# Nanobody substitutions against a Sphingopyxis Hpt domain-containing protein

The target is an Hpt domain-containing protein from Sphingopyxis.

Target sequence: MSRDLRVAFIESARELADLMRRARCDANWLVAAERLKSLSATFGIIPLIQLAEEAMSGVPGDPVVLREINALVESID

Starting nanobody, numbered sequentially: QVQLQESGGGLVQAGGSLRLSCAASGTIVSRNDMGWYRQAPGKQREWVAGIFKTGKKMYADFVKGRFTISRDNAKNTVFLQMNSLKPEDTAVYYCNRGIFTIGGDDEPWGKGTQVTVSS

Backbone model:
């Protein structure tokens, strides 16, 4: 519930989404998406867990799932 | 400013259906991600369903295909169709902007609408 924890989460989620956006290969996309899933599970952000799972099981680099992830992260702020 | 009015709750037998409505003013539902939440007595508020401004719909795992979120942009209203209701679905249901909100008590929450499912 702490403001500091919320800020740290949002910054970390933004960094992982940016790593997904900039991923140069499928492996880098999957690693960043898996880290996003783990971060989201730690903070209990259920819809972000689901989006990260979609990113891991879908087409690497999928611009639709990436836009959805960014939209969700910004709605939390 | 932003006002959200939930309605459509009531008492229903297990297996029954209800349609909840969330009428919004001071915001445009088609330009926002919107979500449904619920809170049972003694429990924390939990996310039920969300609809992105793109139209993508997402649901908590416990929904298991029983609920459908939708919106009517002309009426500036979000709906939650709830089918195959179970006693464990008994709660006050709320809508809000965002797919998931962790801001807690400083978010503008409505009064909610009570759903009671009897066995």
């Amino acid at each position: 519930m702490s403001r500091d924890l919320r800020v740290a989460f949002i910054e970390s989620a933004r960094e992982l989404a940016d790593l997904m956006r900039r991923a140069r290969c499928d492996a880098n996309w999957l690693v960043a998406a898996e880290r996003l899933k783990s971060l989201s599970a730690t903070f209990g952000i259920i819809p972000l867990i689901q989006l990260a799972e979609e990113a891991m099981s879908g087409v690497p680099g999928d611009p639709v799932v990436l836009r959805e992830i960014n939209a969700l992260v910004e709605s939390i702020d | 400013q932003v006002q959200l009015q939930e309605s459509g709750g009531g008492l229903v037998q297990a297996g029954g259906s209800l349609r909840l409505s969330c009428a919004a003013s001071g915001t445009i539902v088609s330009r926002n991600d919107m979500g449904w939440y619920r809170q049972a007595p003694g429990k924390q508020r939990e996310w039920v369903a969300g609809i992105f401004k793109t139209g993508k719909k997402m649901y908590a795992d416990f929904v298991k295909g029983r609920f459908t979120i939708s919106r009517d942009n002309a009426k500036n209203t979000v709906f939650l169709q709830m089918n195959s209701l179970k006693p464990e679905d008994t709660a006050v249901y709320y809508c809000n902007r965002g797919i998931f909100t962790i801001g807690g008590d400083d978010e503008p929450w409505g009064k909610g609408t009570q759903v009671t499912v009897s066995s």

All structures and binding effects described here are computed, not measured.

## 1. T54H and K56Y

In the binder's CDR2, Thr54 grazes target Glu68, while Lys56 packs against it and forms a salt bridge with target Glu54. This design is predicted to weaken binding greatly, and no reliable pose emerges. Bulky rings replacing a short side chain and a positive charge may fit this acidic patch poorly.

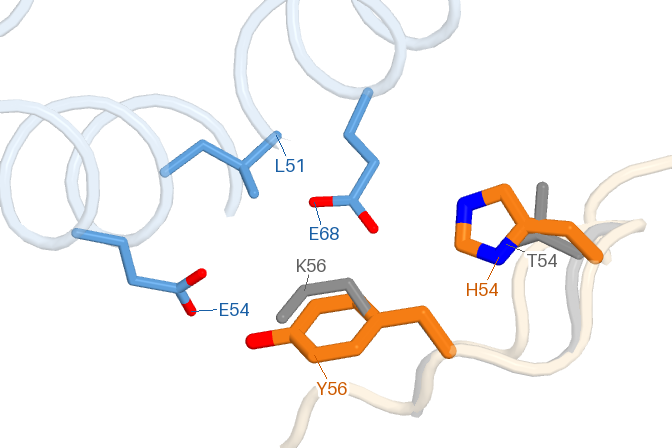
K56Y and T54H overlaid on the parent pose near Leu51, Glu54 and Glu68, with old side chains gray, new ones orange and target residues blue. In every panel, a dashed line is a polar contact in that particular model; a bond that most other predictions lack is treated as absent in the text.

## 2. Y59K and F100L

Tyr59 (CDR2) hydrogen-bonds through its backbone to target Gln50, and Phe100 (CDR3) rests on target Ile45 and Pro47. The pair badly underperforms in silico, leaving the binder's placement uncertain. Lysine could make the same backbone bond and leucine remains hydrophobic, so the cause is unclear.

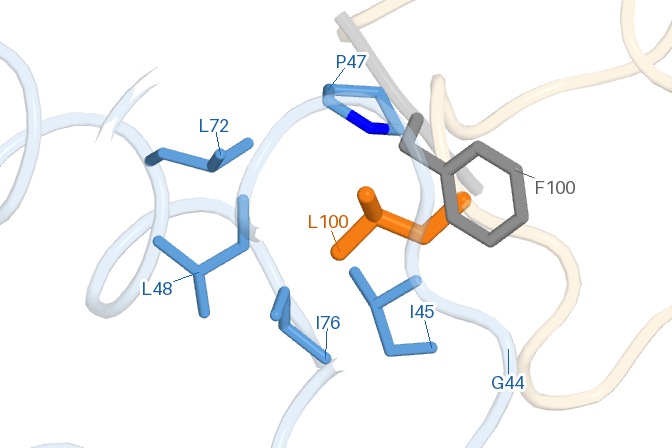
F100L near target Ile45, Pro47 and Leu72.

## 3. K56N and M58Y

Lys56 pairs with target Glu54, and nearby Met58 lies across target Pro47, Gln50 and Leu51. The result is expected to be a much weaker binder, with no dependable pose. Tyrosine may fit less readily than flexible methionine, though the lost charge could also contribute.

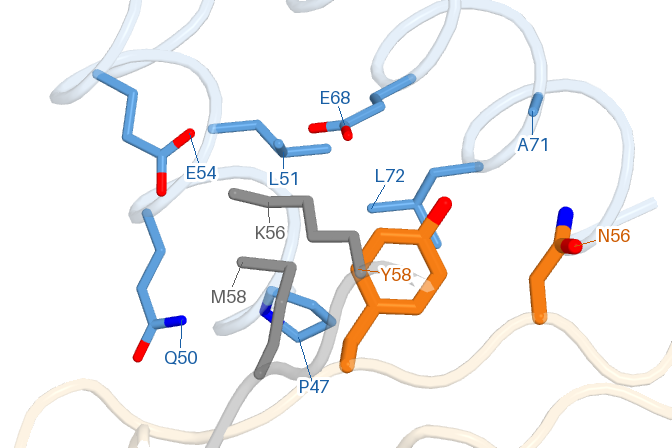
M58Y and K56N near target Pro47, Gln50, Leu51 and Glu54.

## 4. F100P and I102V

Both sit in CDR3, where Phe100 covers target Ile45 and Pro47, and Ile102 meets target Arg6 and Ile76. Together the substitutions are predicted to be strongly deleterious. No convincing complex forms, perhaps because proline restricts the loop's shape.

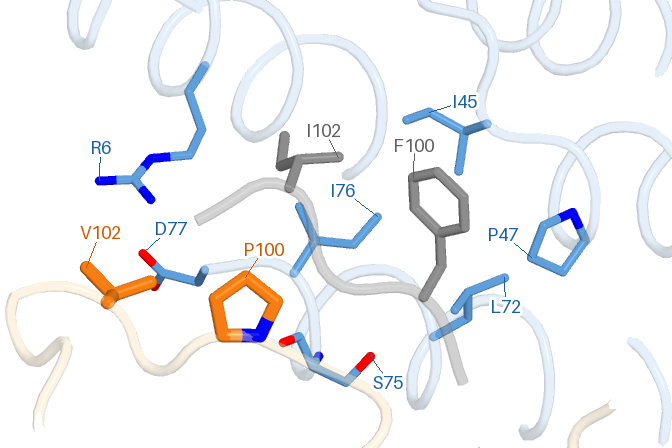
F100P and I102V overlaid on the parent pose near target Arg6, Ile45, Pro47 and Ile76.

## 5. F52G and G98D

Phe52 (CDR2) leans on target Glu68, and Gly98 (CDR3) brushes target Ser75. By the score, this design is far inferior, and its pose is unresolved. Removing the ring probably leaves a gap, while aspartate may crowd a spot that suits glycine.

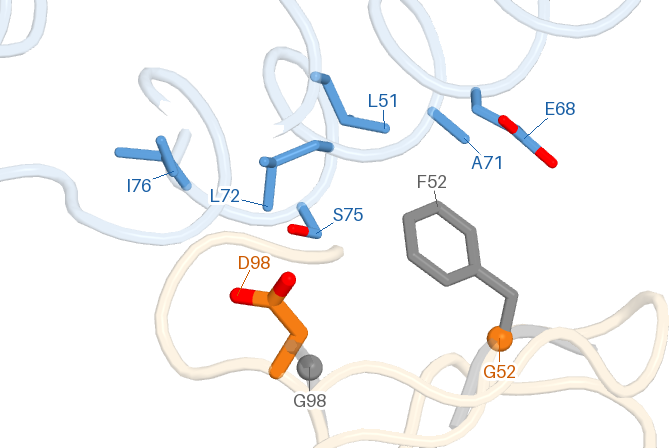
G98D and F52G overlaid on the parent pose near target Glu68, Leu72 and Ser75.

## 6. G98D and F100Y

Gly98, beside target Ser75, now changes along with Phe100, which contacts target Ile45 and Pro47. Binding is predicted to weaken sharply, without a trustworthy pose. G98D recurs from design 5 and is a plausible culprit, although it is never tested alone.

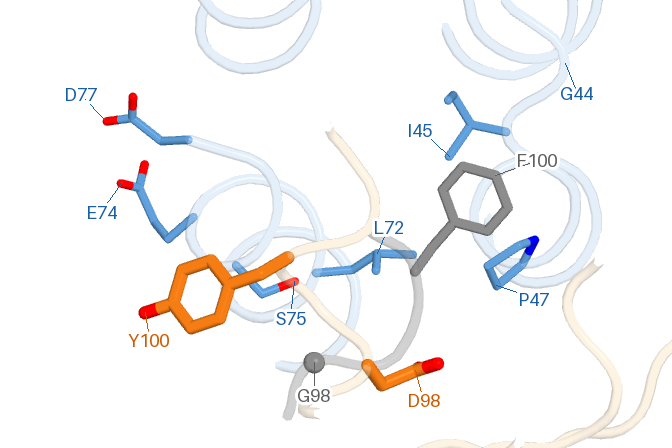
F100Y and G98D overlaid on the parent pose near target Ile45, Pro47 and Ser75.

## 7. K56M and I99P

Lys56 supplies the salt bridge to target Glu54, while Ile99 (CDR3) packs against target Pro47 and Leu72. The combination is predicted to be neutral, so the parent sequence stays.

The binder shifts: Met56 reaches target Glu68, Ala71 and Leu72, and Pro99 meets target Ile45. Binder Phe52 trades Glu68 for Pro47 and Leu72. This repacking may compensate for the salt bridge, which appears not to be indispensable.

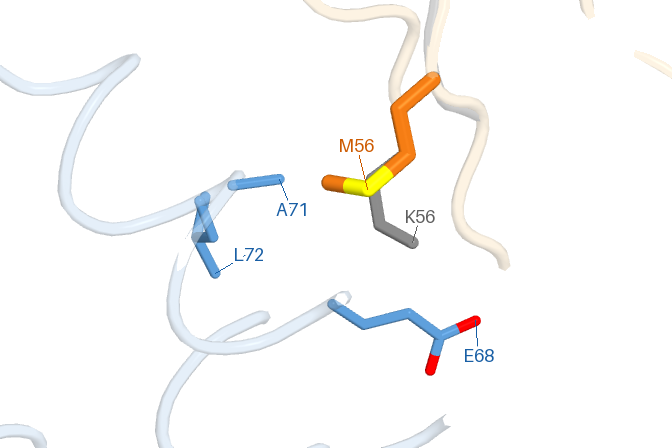
K56M beside target Glu68, Ala71 and Leu72, with the parent overlaid on the new pose.

## 8. I99V and E107G

In CDR3, Ile99 touches target Pro47 and Leu72, whereas Glu107 has no stable contact. This design outperforms the parent sequence in silico and replaces it.

Val99 keeps only Leu72, and Gly107 still has no lasting partner, so contacts do not explain the gain. A more adaptable loop, or less negative charge near an acidic target, might.

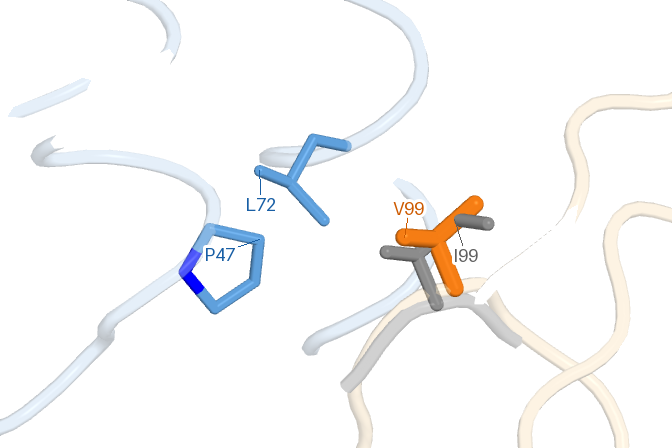
I99V beside target Pro47 and Leu72.

## 9. D33T and Y59L

Asp33 (CDR1) lightly touches target Ala71, and the backbone of Tyr59 bonds to target Gln50. The predicted effect is highly deleterious.

Thr33 skims target Ser75 and Leu59 retains the backbone bond, so little changes at the interface. The tyrosine ring may instead support the nanobody's own structure.

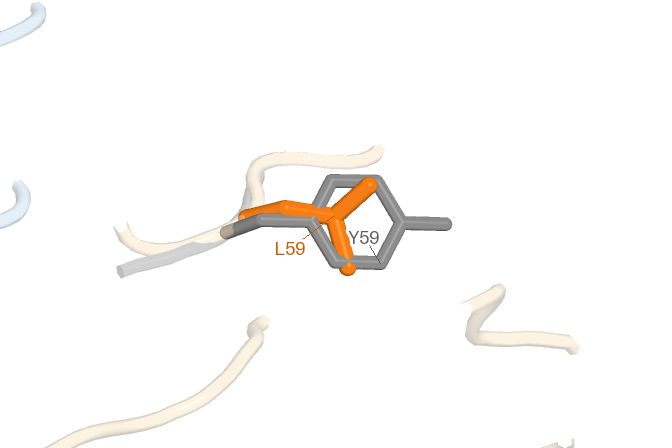
Y59L, with no target residue close enough to be drawn.

## 10. D33I and G103F

Asp33 makes only glancing contact with target Ala71, and Gly103 (CDR3) has no steady partner. By the score the design is about level with the parent sequence, which is retained.

Ile33 packs on target Ala71 and Leu72, and Phe103 nestles among target Met1, Arg6, Phe9, Phe43, Ile45 and Ile76. However, binder Phe100 loses Ile45 and Pro47, and binder Ile102 loses Ile76. The gains and losses may simply cancel.

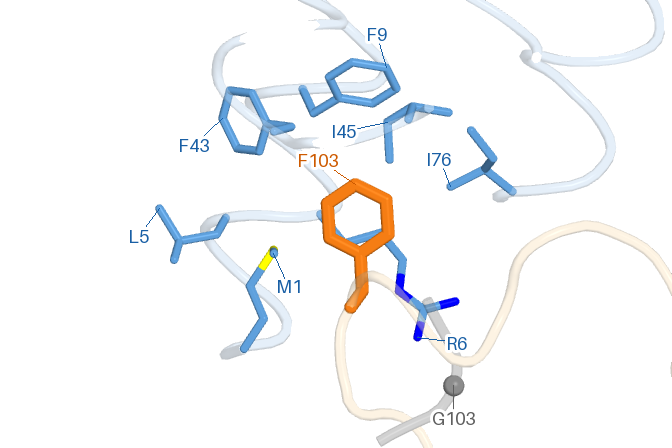
G103F among target Met1, Arg6, Phe9, Phe43, Ile45 and Ile76, with the parent overlaid on the new pose.

## 11. F52Y and G98L

Phe52 sits against target Glu68, and Gly98 just reaches target Ser75. A far weaker binder is expected, and no clear pose appears. Leucine, like aspartate, may be too large at position 98, though the hydroxyl added at 52 could also interfere.

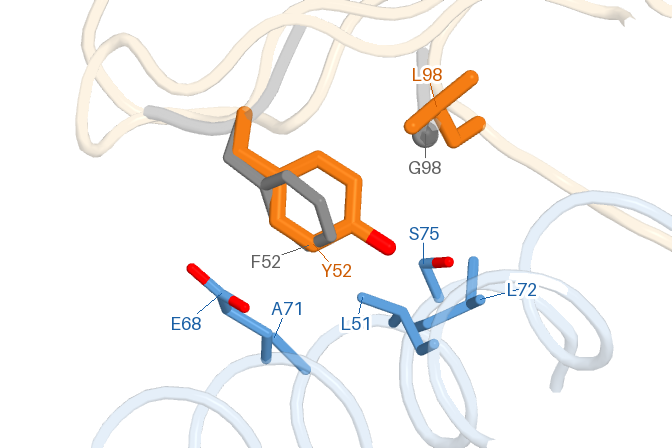
F52Y and G98L overlaid on the parent pose near target Leu51, Glu68 and Ser75.

## 12. D33I and F100Q

Asp33 grazes target Ala71, while Phe100 now covers target Ile45, Pro47 and Ile76. This pair is predicted to strengthen binding and becomes the parent sequence.

Ile33 again packs on target Ala71 and Leu72, a nonpolar surface that likely suits it better than aspartate. Gln100 only brushes target Asp77, but the backbone of binder Val99 gains hydrogen bonds to Ser75 and Asp77. Binder Ile102 gives up packing on Met1, Ile45 and Ile76. Since D33I brought no net gain alongside G103F, the rearranged CDR3 may matter too.

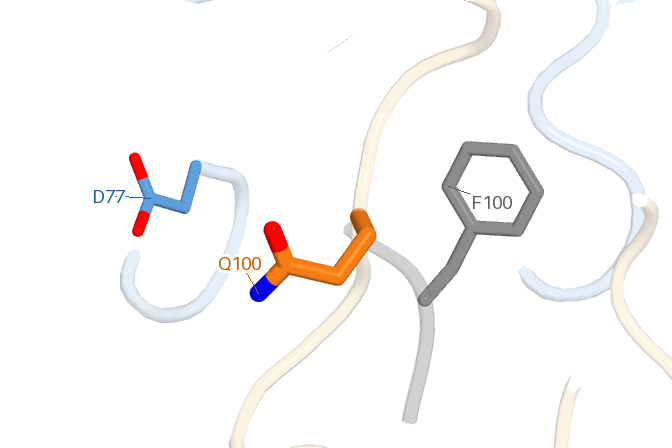
F100Q near target Asp77, with the parent overlaid on the new pose.

## 13. F52Y and Y59W

Phe52 now fits among target Leu51, Glu68 and Leu72, and Tyr59 keeps its backbone bond to target Gln50. In silico, the design underperforms by a wide margin and has no credible pose. A hydroxyl may be unwelcome beside the leucines, or tryptophan may disturb CDR2.

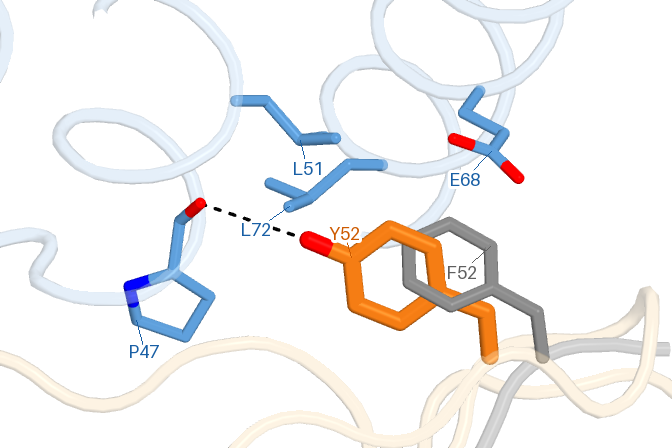
F52Y near target Pro47, Leu51, Glu68 and Leu72.

## 14. I33L and F52L

Ile33 contacts target Ala71 and Leu72, and Phe52 contacts target Leu51, Glu68 and Leu72. Predicted binding is essentially unchanged, and neither substitution is kept.

Both leucines touch Leu72, and Leu52 also holds Glu68. Binder Lys53 gains Ala71 and binder Thr54 hydrogen-bonds to Glu68, while Lys56 loses its Glu68 salt bridge and Val99 leaves Pro47 and Leu72. These positions seem to tolerate similar hydrophobic side chains.

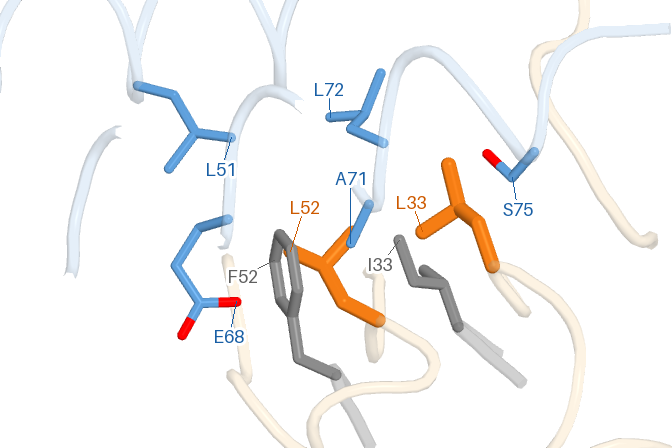
F52L and I33L near target Leu51, Glu68, Ala71 and Leu72.

## 15. K56Y and V99G

Lys56 forms salt bridges with target Glu54 and Glu68. Val99 packs on target Pro47, Leu72 and Ile76, with backbone bonds to Ser75 and Asp77. These substitutions are predicted to weaken binding severely, and the pose becomes uncertain. Glycine probably sacrifices packing and loosens the loop, while K56Y also featured in the weak design 1.

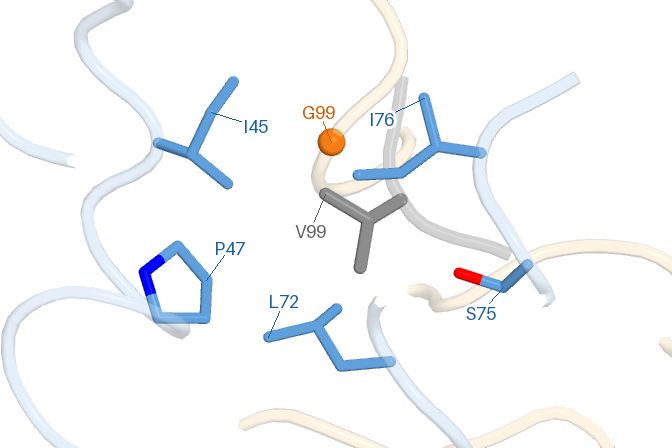
V99G near target Pro47, Leu72, Ser75 and Ile76.

## 16. Q100K and I102V

Gln100 lies loosely beside target Asp77. Ile102 touches target Gly44 and shares a backbone hydrogen bond with target Met1. The design is superior by the score, and both substitutions are kept.

Lys100 forms a salt bridge with Asp77, and Val102 preserves the Met1 bond. Binder Val99 and Thr101 lose hydrogen bonds to Asp77, and binder Asp106 loses its salt bridge with Arg6. The new charge pair plausibly outweighs these losses, although valine may contribute.

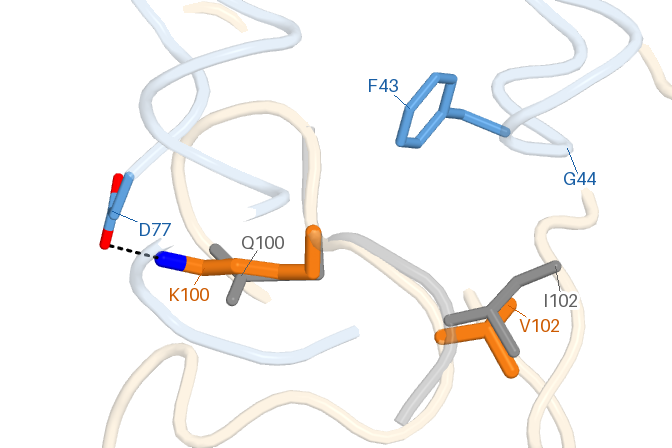
I102V and Q100K near target Phe43, Gly44 and Asp77.

## What the predictions favor

Design 16 is the best overall, carrying D33I, I99V, F100K, I102V and E107G. It has a confidently modelled interface and is expected to be a much stronger binder than the starting nanobody.

Final sequence: QVQLQESGGGLVQAGGSLRLSCAASGTIVSRNIMGWYRQAPGKQREWVAGIFKTGKKMYADFVKGRFTISRDNAKNTVFLQMNSLKPEDTAVYYCNRGVKTVGGDDGPWGKGTQVTVSS

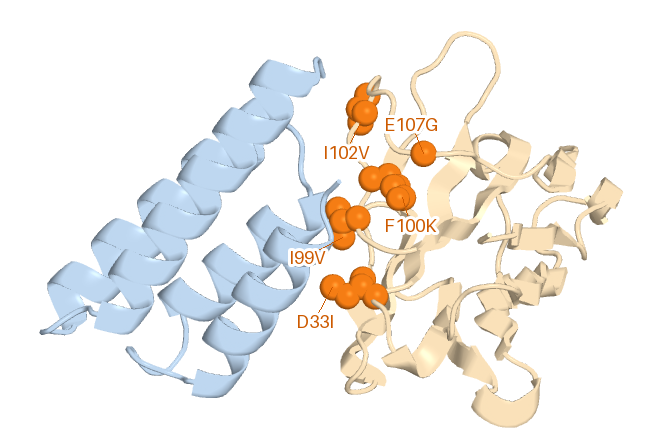
The final complex, with the target pale blue, the binder pale orange and side chains that differ from the start as orange spheres.

The predictions favor hydrophobic cover for the target's helical face. Binder Trp47 and Met58 cover the area around target Pro47 and Gln50, while Ile33, Phe52 and Val99 surround target Leu72. Leucine seems acceptable at 33 and 52, and compact valine suits 99.

Around that core, they favor positive charges facing acidic residues: binder Lys56 toward target Glu54 and Glu68, and binder Lys100 toward target Asp77. Backbone hydrogen bonds from binder Tyr59, Val99 and Val102 reach target Gln50, Ser75 and Met1, respectively, with binder Thr101 packing on Met1 and Ile45.

The predictions disfavor replacing binder Gly98 or Tyr59, putting tyrosine at 52, 56 or 58, and cutting 52 or 99 down to glycine. Because every substitution is tested with a partner, these cautions remain inferences about individual positions.